The target was a bacterial DUF2185 domain-containing protein.

Target sequence: MKFPFEDAPNMATITCCHVIDREKPILYVSHDADDGMWQFLCGEVHELEDGKIVSLYKIFDMDNTVGALYKMPCGYCAERAAVTEGWTIRKK

Starting nanobody, numbered sequentially along the chain: QLQLVESGGGLVQAGGSMRLSCAASGSVTLYIDGWHRQAPGKQRELVAAILGSSTWYDDSVKGRFTISRDNTKNTVYLQMNSLKVEDTAVYYCARRLPFRDPRVYWGQGTQVTVSS

Folding the sequences together gives this model.
Amino acid sequence: MKFPFEDAPNMATITCCHVIDREKPILYVSHDADDGMWQFLCGEVHELEDGKIVSLYKIFDMDNTVGALYKMPCGYCAERAAVTEGWTIRKK
Amino acid sequence: QLQLVESGGGLVQAGGSMRLSCAASGSVTLYIDGWHRQAPGKQRELVAAILGSSTWYDDSVKGRFTISRDNTKNTVYLQMNSLKVEDTAVYYCARRLPFRDPRVYWGQGTQVTVSS
Repeated sequence: MKFPFEDAPNMATITCCHVIDREKPILYVSHDADDGMWQFLCGEVHELEDGKIVSLYKIFDMDNTVGALYKMPCGYCAERAAVTEGWTIRKK
Repeated sequence: QLQLVESGGGLVQAGGSMRLSCAASGSVTLYIDGWHRQAPGKQRELVAAILGSSTWYDDSVKGRFTISRDNTKNTVYLQMNSLKVEDTAVYYCARRLPFRDPRVYWGQGTQVTVSS
């Protein structure tokens, strides 16, 4: 699947160690209004130590199903119950 | 209670170096600290970020800029080398928590002007 985001592949994003270590899937995505950053999280409650900064391309390479959210504007987030489910998008 | 104070900006010739500092008040660990810049007529853009040992740089500054953090002084630095006229902007430090609905704290901004 081609990289669908208009953002640069190197764009900084926030994820958690659970996603990077492939222990848990990406179940929550946010496109933050205050600073424009994307978050890609496993859906668990996190400690601050769980946070990681990675490129948008790294996230897409790990799980290309996040590409469905390429048009999600700042101030919105998306959740799903499992990788095989569709995204439920809401304004934050 | 959390306040961010930038310092170190000013006028520098192309090819020169400059170090920006961002001193934070309060005692908080493991924030994401970043430097953003806004050139006239352009949107504010992130140029460097740090979280623990993890760093990130925009492609336009890789190899020239270095972000670092001194936890004992609660201060974040941006070392800028090989400066170009295109680096002229107001530079802002920012601090945020990593997850979900974070509060983002912004400094007042410091002008960096690179003359040819």

All structures and binding outcomes were predicted by a computer model of the interface, not measured.

W56I+L97M was expected to be a weaker binder than the starting nanobody, which remained the reference. In CDR2, Trp56 had hydrogen-bonded to the backbone of target Asn10 and covered Asn10, Met11, Ala12 and Ile53. Isoleucine reached target Val54 and Ser55 but gave up Asn10 and Met11. That loss may have outweighed the closer fit of binder Met97 against target Leu48.

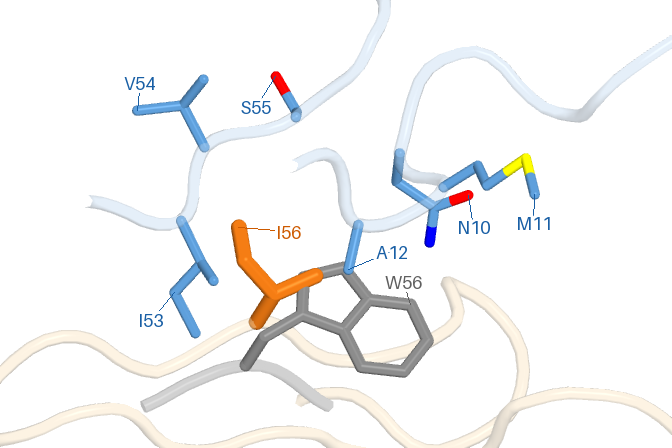
W56I with target Asn10, Met11, Ala12 and Ile53 to Ser55, showing the old side chain in gray, the new in orange and the target in blue. These views use one predicted model apiece and draw its polar contacts as dashes; the text goes by what most predictions agree on, which may be fewer bonds.

L30N+W56Y was computed to be unfavorable. Tyrosine kept the hydrogen bond to the target's Asn10 backbone but left Met11, and neighboring binder Tyr57 lost its own bond to Asn10. In CDR1, Asn30 touched target Leu48 but no longer Glu49.

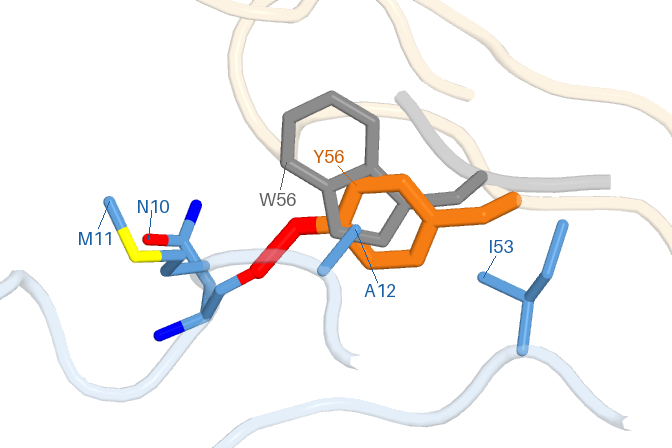
W56Y beside target Asn10, Met11, Ala12 and Ile53.

The calculation disfavored W56Y on its own. Here tyrosine lay against target Asn10, Met11 and Ala12, without the hydrogen bond or the Ile53 contact. An aromatic ring was apparently not enough; the larger indole could span the whole patch.

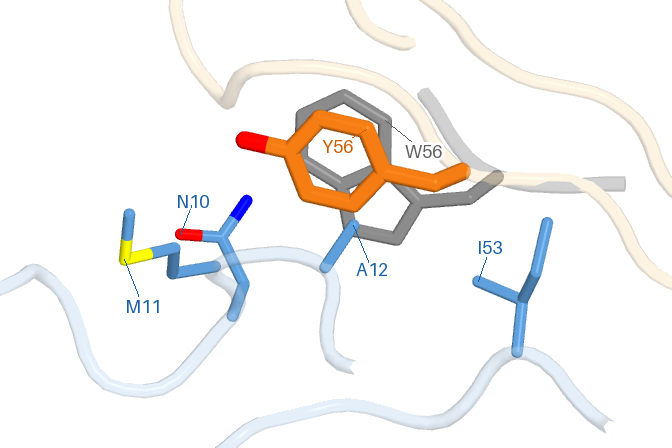
The single swap W56Y with target Asn10, Met11, Ala12 and Ile53.

L30F left predicted binding about the same and was not kept. Phenylalanine met target Leu48 and Glu49 just as leucine had, so the added bulk found no new partner.

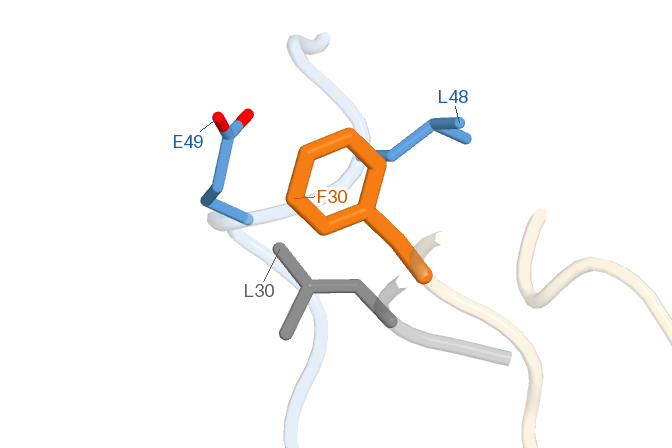
L30F next to target Leu48 and Glu49.

L30N+V104S was computed to be roughly neutral, and the reference stood. In CDR3, Ser104 replaced valine's packing against target Asp34 and Asp35 with hydrogen bonding to Asp34. Meanwhile, binder Asn30 lost target Glu49, and binder Arg100 lost its salt bridge to target Glu79. Gains and losses may have canceled.

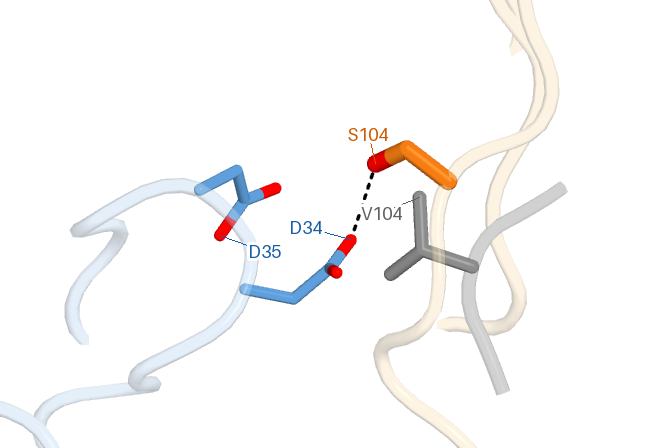
V104S with target Asp34 and Asp35.

W56P was expected to hurt severely. Of tryptophan's target partners, proline retained only Ile53, and the binder shifted, separating its Ile32 from target Ile14. Proline has neither a broad aromatic face nor a backbone NH, so it may have disturbed the local strand as well as uncovering the patch.

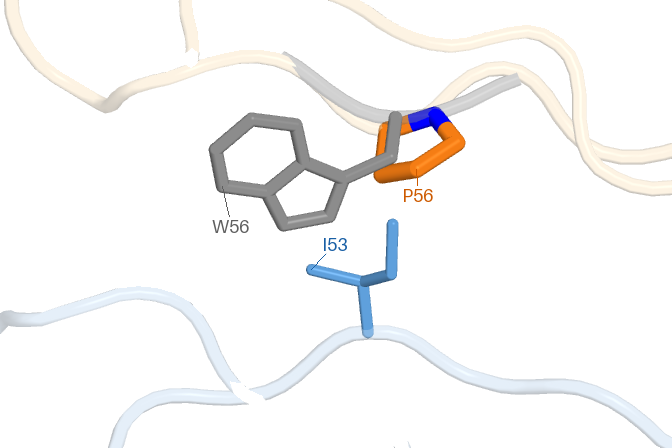
W56P near target Ile53, with the old binder laid onto the new pose.

R96A+P98V was favored by the calculation and became the reference. Alanine gave up Arg96's salt bridges to target Asp32 and Asp35, along with its packing. Val98 settled on target Ile14, whereas proline had touched Leu48. Binder Leu51 also reached Ile14, and the backbone of binder Phe99 bonded to target Gln39. Better nonpolar packing may have paid for the lost charge pairing, though neither swap was tested alone.

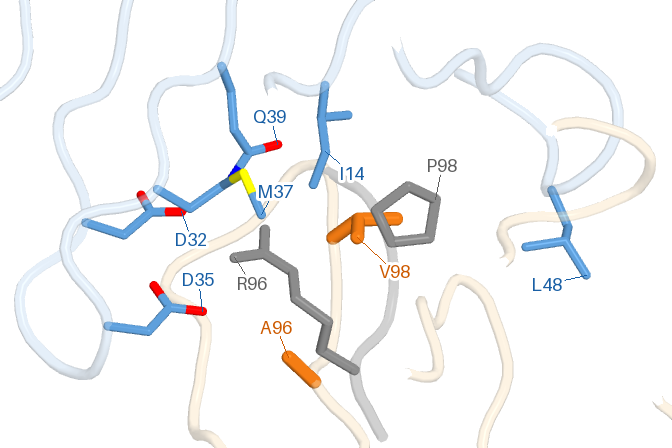
R96A+P98V among target Ile14, Asp32, Asp35, Met37, Gln39 and Leu48.

With Y31K, the nanobody was far less likely to bind, by the model. Both side chains only grazed target Leu48, and binder Leu51 lost its contact with target Ile14. These small changes hardly explained so large a penalty; the tyrosine may have supported the shape of CDR1.

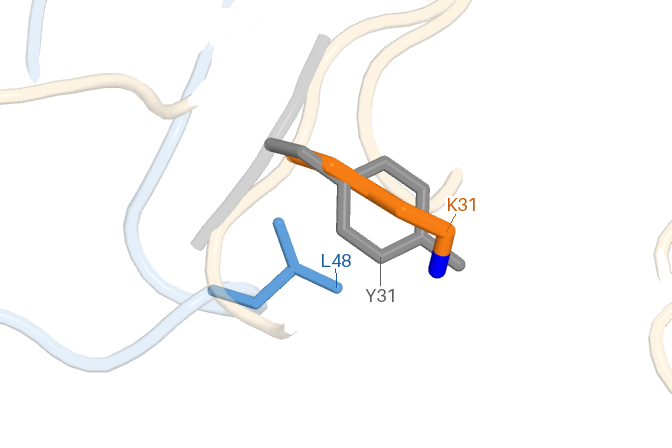
Y31K near target Leu48.

The L51V design was expected to be a weaker binder. Valine still touched target Gly51, Lys52 and Ile53 but fell short of Ile14, suggesting that leucine's extra length was useful on this nonpolar surface.

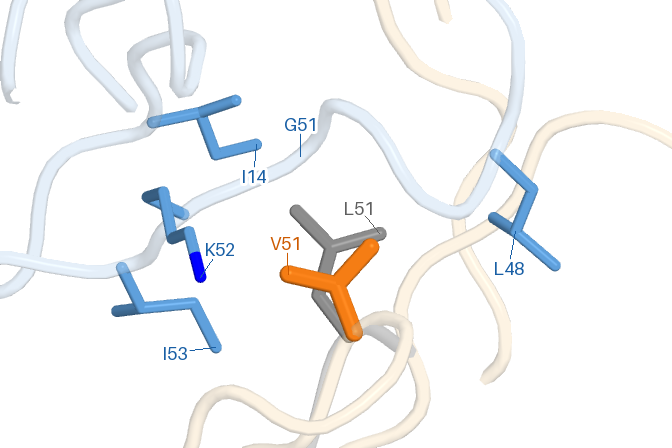
L51V with target Ile14, Leu48, Gly51, Lys52 and Ile53.

I50V made little difference to the prediction and was not carried forward. Either residue only brushed target Ile53, so trimming a carbon removed almost nothing from the interface.

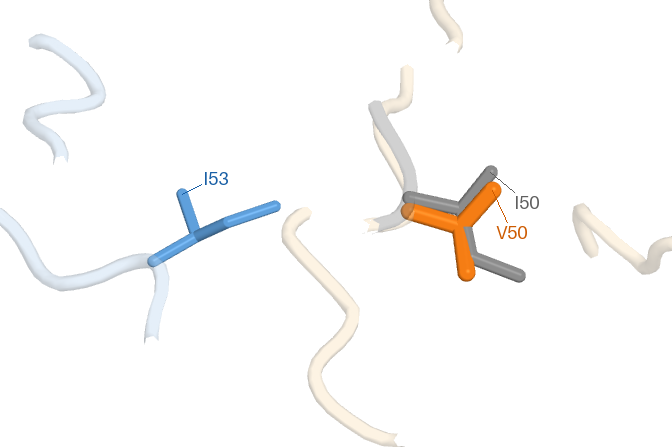
I50V near target Ile53.

I50Y+W56L was computed to be strongly unfavorable. The model could not place this binder reliably, leaving no new contacts to interpret. The result agreed with the earlier replacements of Trp56, but a bulky tyrosine at binder position 50 could also have contributed.

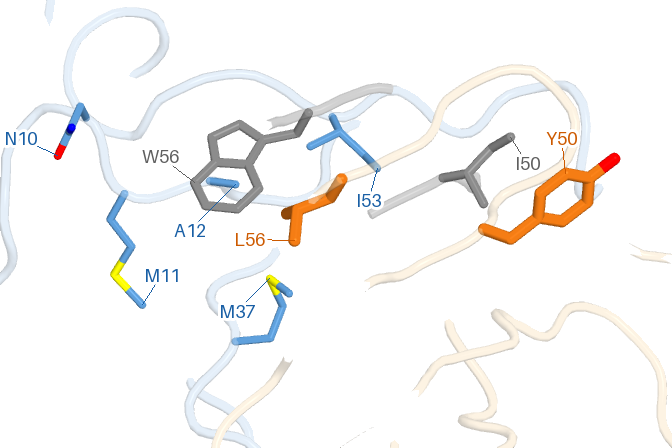
I50Y+W56L with target Asn10, Met11, Ala12, Met37 and Ile53.

I32V was expected neither to help nor to hurt appreciably, and isoleucine stayed. Binder Ile32 had rested on target Ile14 and Ile53, while valine only skimmed Ile53. Those contacts apparently contributed little.

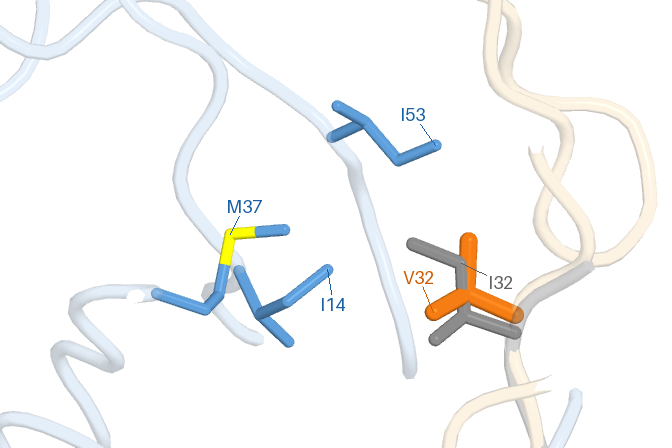
I32V beside target Ile14, Met37 and Ile53.

A96K was expected to be a stronger binder and became the reference. Where alanine had made no lasting contact, lysine formed salt bridges with target Asp32 and Asp35 and lay along Ile14 and Met37. Its hydrocarbon stem and charged tip seemed well matched to a site with nonpolar residues beside acidic ones. The original arginine had the same partners, but was never compared with lysine in an otherwise identical binder.

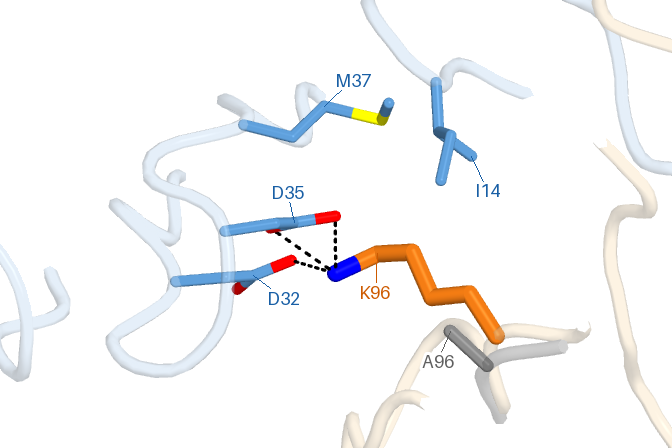
A96K among target Ile14, Asp32, Asp35 and Met37.

The calculation heavily disfavored K96Y. Tyrosine touched only target Asp35, losing the salt bridges and the packing on Ile14 and Met37. A rigid, neutral ring presumably could neither follow lysine's path nor complement the acidic side chains.

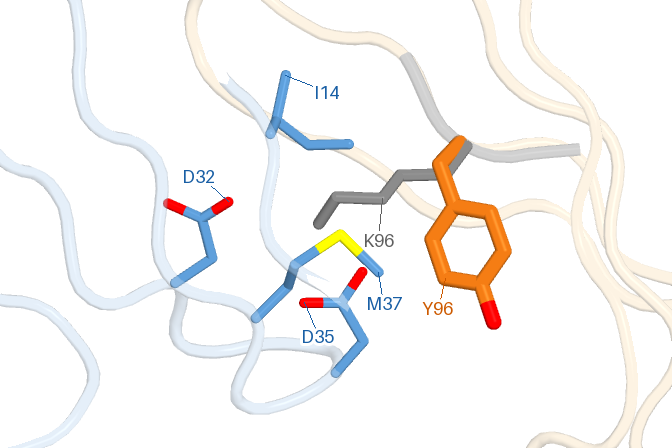
K96Y with target Ile14, Asp32, Asp35 and Met37.

By the model, S54R+V104T was less likely to bind. Binder Ser54 had hydrogen-bonded to the backbone of target Ile53; arginine lost that bond and brought a positive charge close to target Lys52. Binder Thr104 gained a hydrogen bond to target Asp35. The arginine was the more plausible liability, although the swaps were not separated.

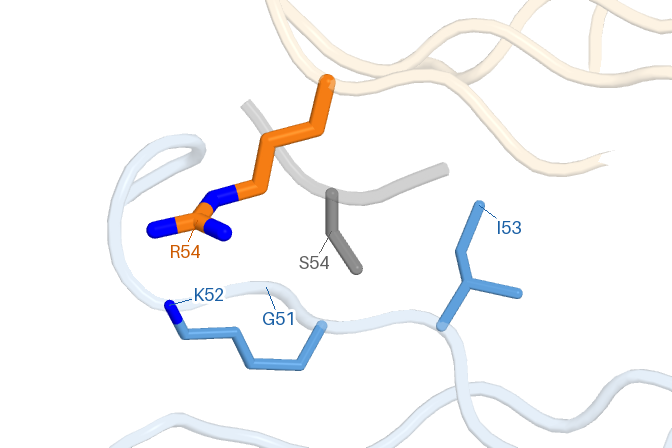
S54R beside target Gly51, Lys52 and Ile53.

F99H+V104P was expected to be a much weaker binder. Phe99 had nestled among target Ile14, Leu41, His46 and Gly51; the more polar histidine kept only Leu41 of these and picked up Tyr28. Pro104, lacking an amide hydrogen, lost the backbone bond to target Asp34, and binder Lys96 slipped off target Ile14 and Met37. Either swap could have been costly.

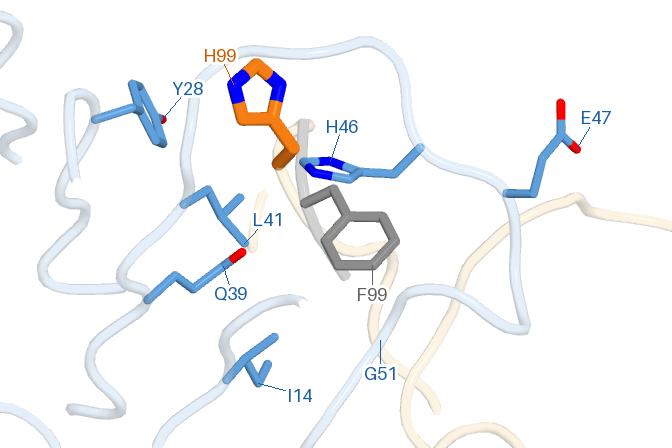
F99H among target Ile14, Tyr28, Gln39, Leu41, His46, Glu47 and Gly51.

R100W+R103N was computed to be very unfavorable. Binder Arg100 and Arg103 had made only glancing contact with target Lys92 and Asp34, respectively. Tryptophan found no steady partner, and asparagine stayed at the fringe of Asp34. The contacts did not explain the outcome, though removing positive charge near an acidic surface, or reshaping CDR3, might have mattered.

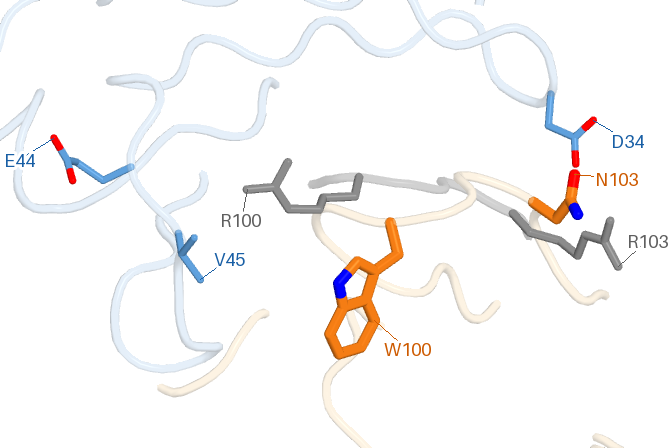
R100W+R103N with target Asp34, Glu44 and Val45.

G52A+P102D was expected to help, and both swaps were kept. Alanine's methyl group reached target Leu48, taking over a contact from binder Leu51, where glycine had had no steady partner. Binder Asp102 lay against target Asp32, as proline had, and added a salt bridge to target Lys92. Together these gains apparently outweighed the repulsion between the neighboring aspartates.

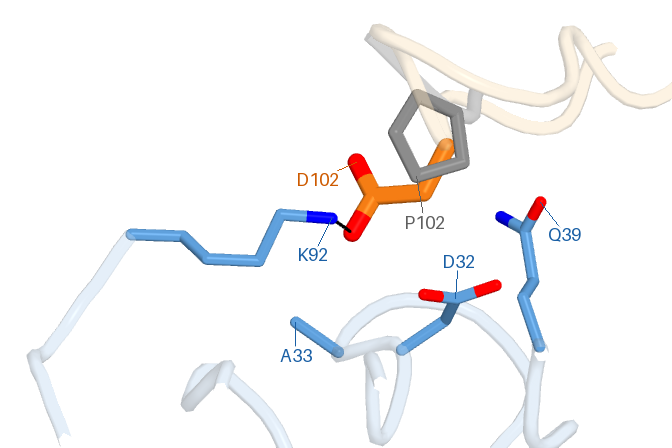
P102D with target Asp32, Ala33, Gln39 and Lys92.

That design, carrying G52A+R96K+P98V+P102D relative to the start, was the best overall. It was expected to be a far stronger binder than the starting nanobody, and its interface was modeled with confidence.

Final sequence: QLQLVESGGGLVQAGGSMRLSCAASGSVTLYIDGWHRQAPGKQRELVAAILASSTWYDDSVKGRFTISRDNTKNTVYLQMNSLKVEDTAVYYCARKLVFRDDRVYWGQGTQVTVSS

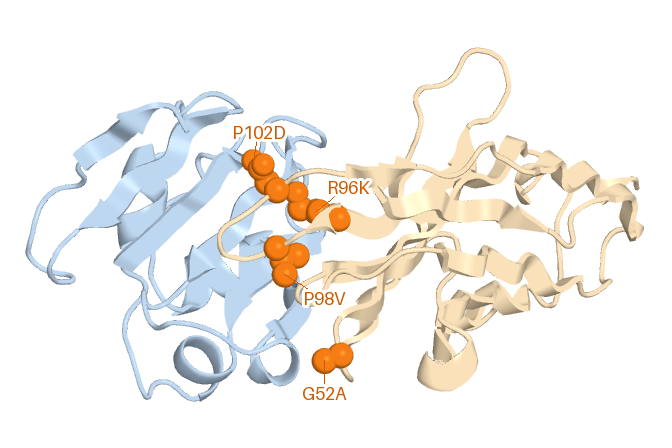
The whole final complex, with the target in pale blue, the binder in pale orange and the side chains that differ from the start as orange spheres.

Against this target, the predictions favored a binder that covered the nonpolar surface around Ala12, Ile14, Leu41 and Ile53 and paired with nearby charges. In CDR2, that meant tryptophan at 56 for breadth and a hydrogen bond to the target backbone, and leucine at 51 for reach. In CDR3, it meant a long, flexible cation, Lys96, facing target Asp32 and Asp35. Combined swaps gave less direct support to small side chains at binder positions 52 and 54, nonpolar Val98 and Phe99, an acid at 102 facing target Lys92, and a free backbone NH at 104.

The calculation tolerated modest changes at binder positions 30, 32 and 50. It disfavored smaller residues at 56 and tyrosine at 96, as well as designs that put arginine beside target Lys52 or combined histidine at 99 with proline at 104. It also favored retaining binder Tyr31 and the pair Arg100 and Arg103, despite their scant contact with the target.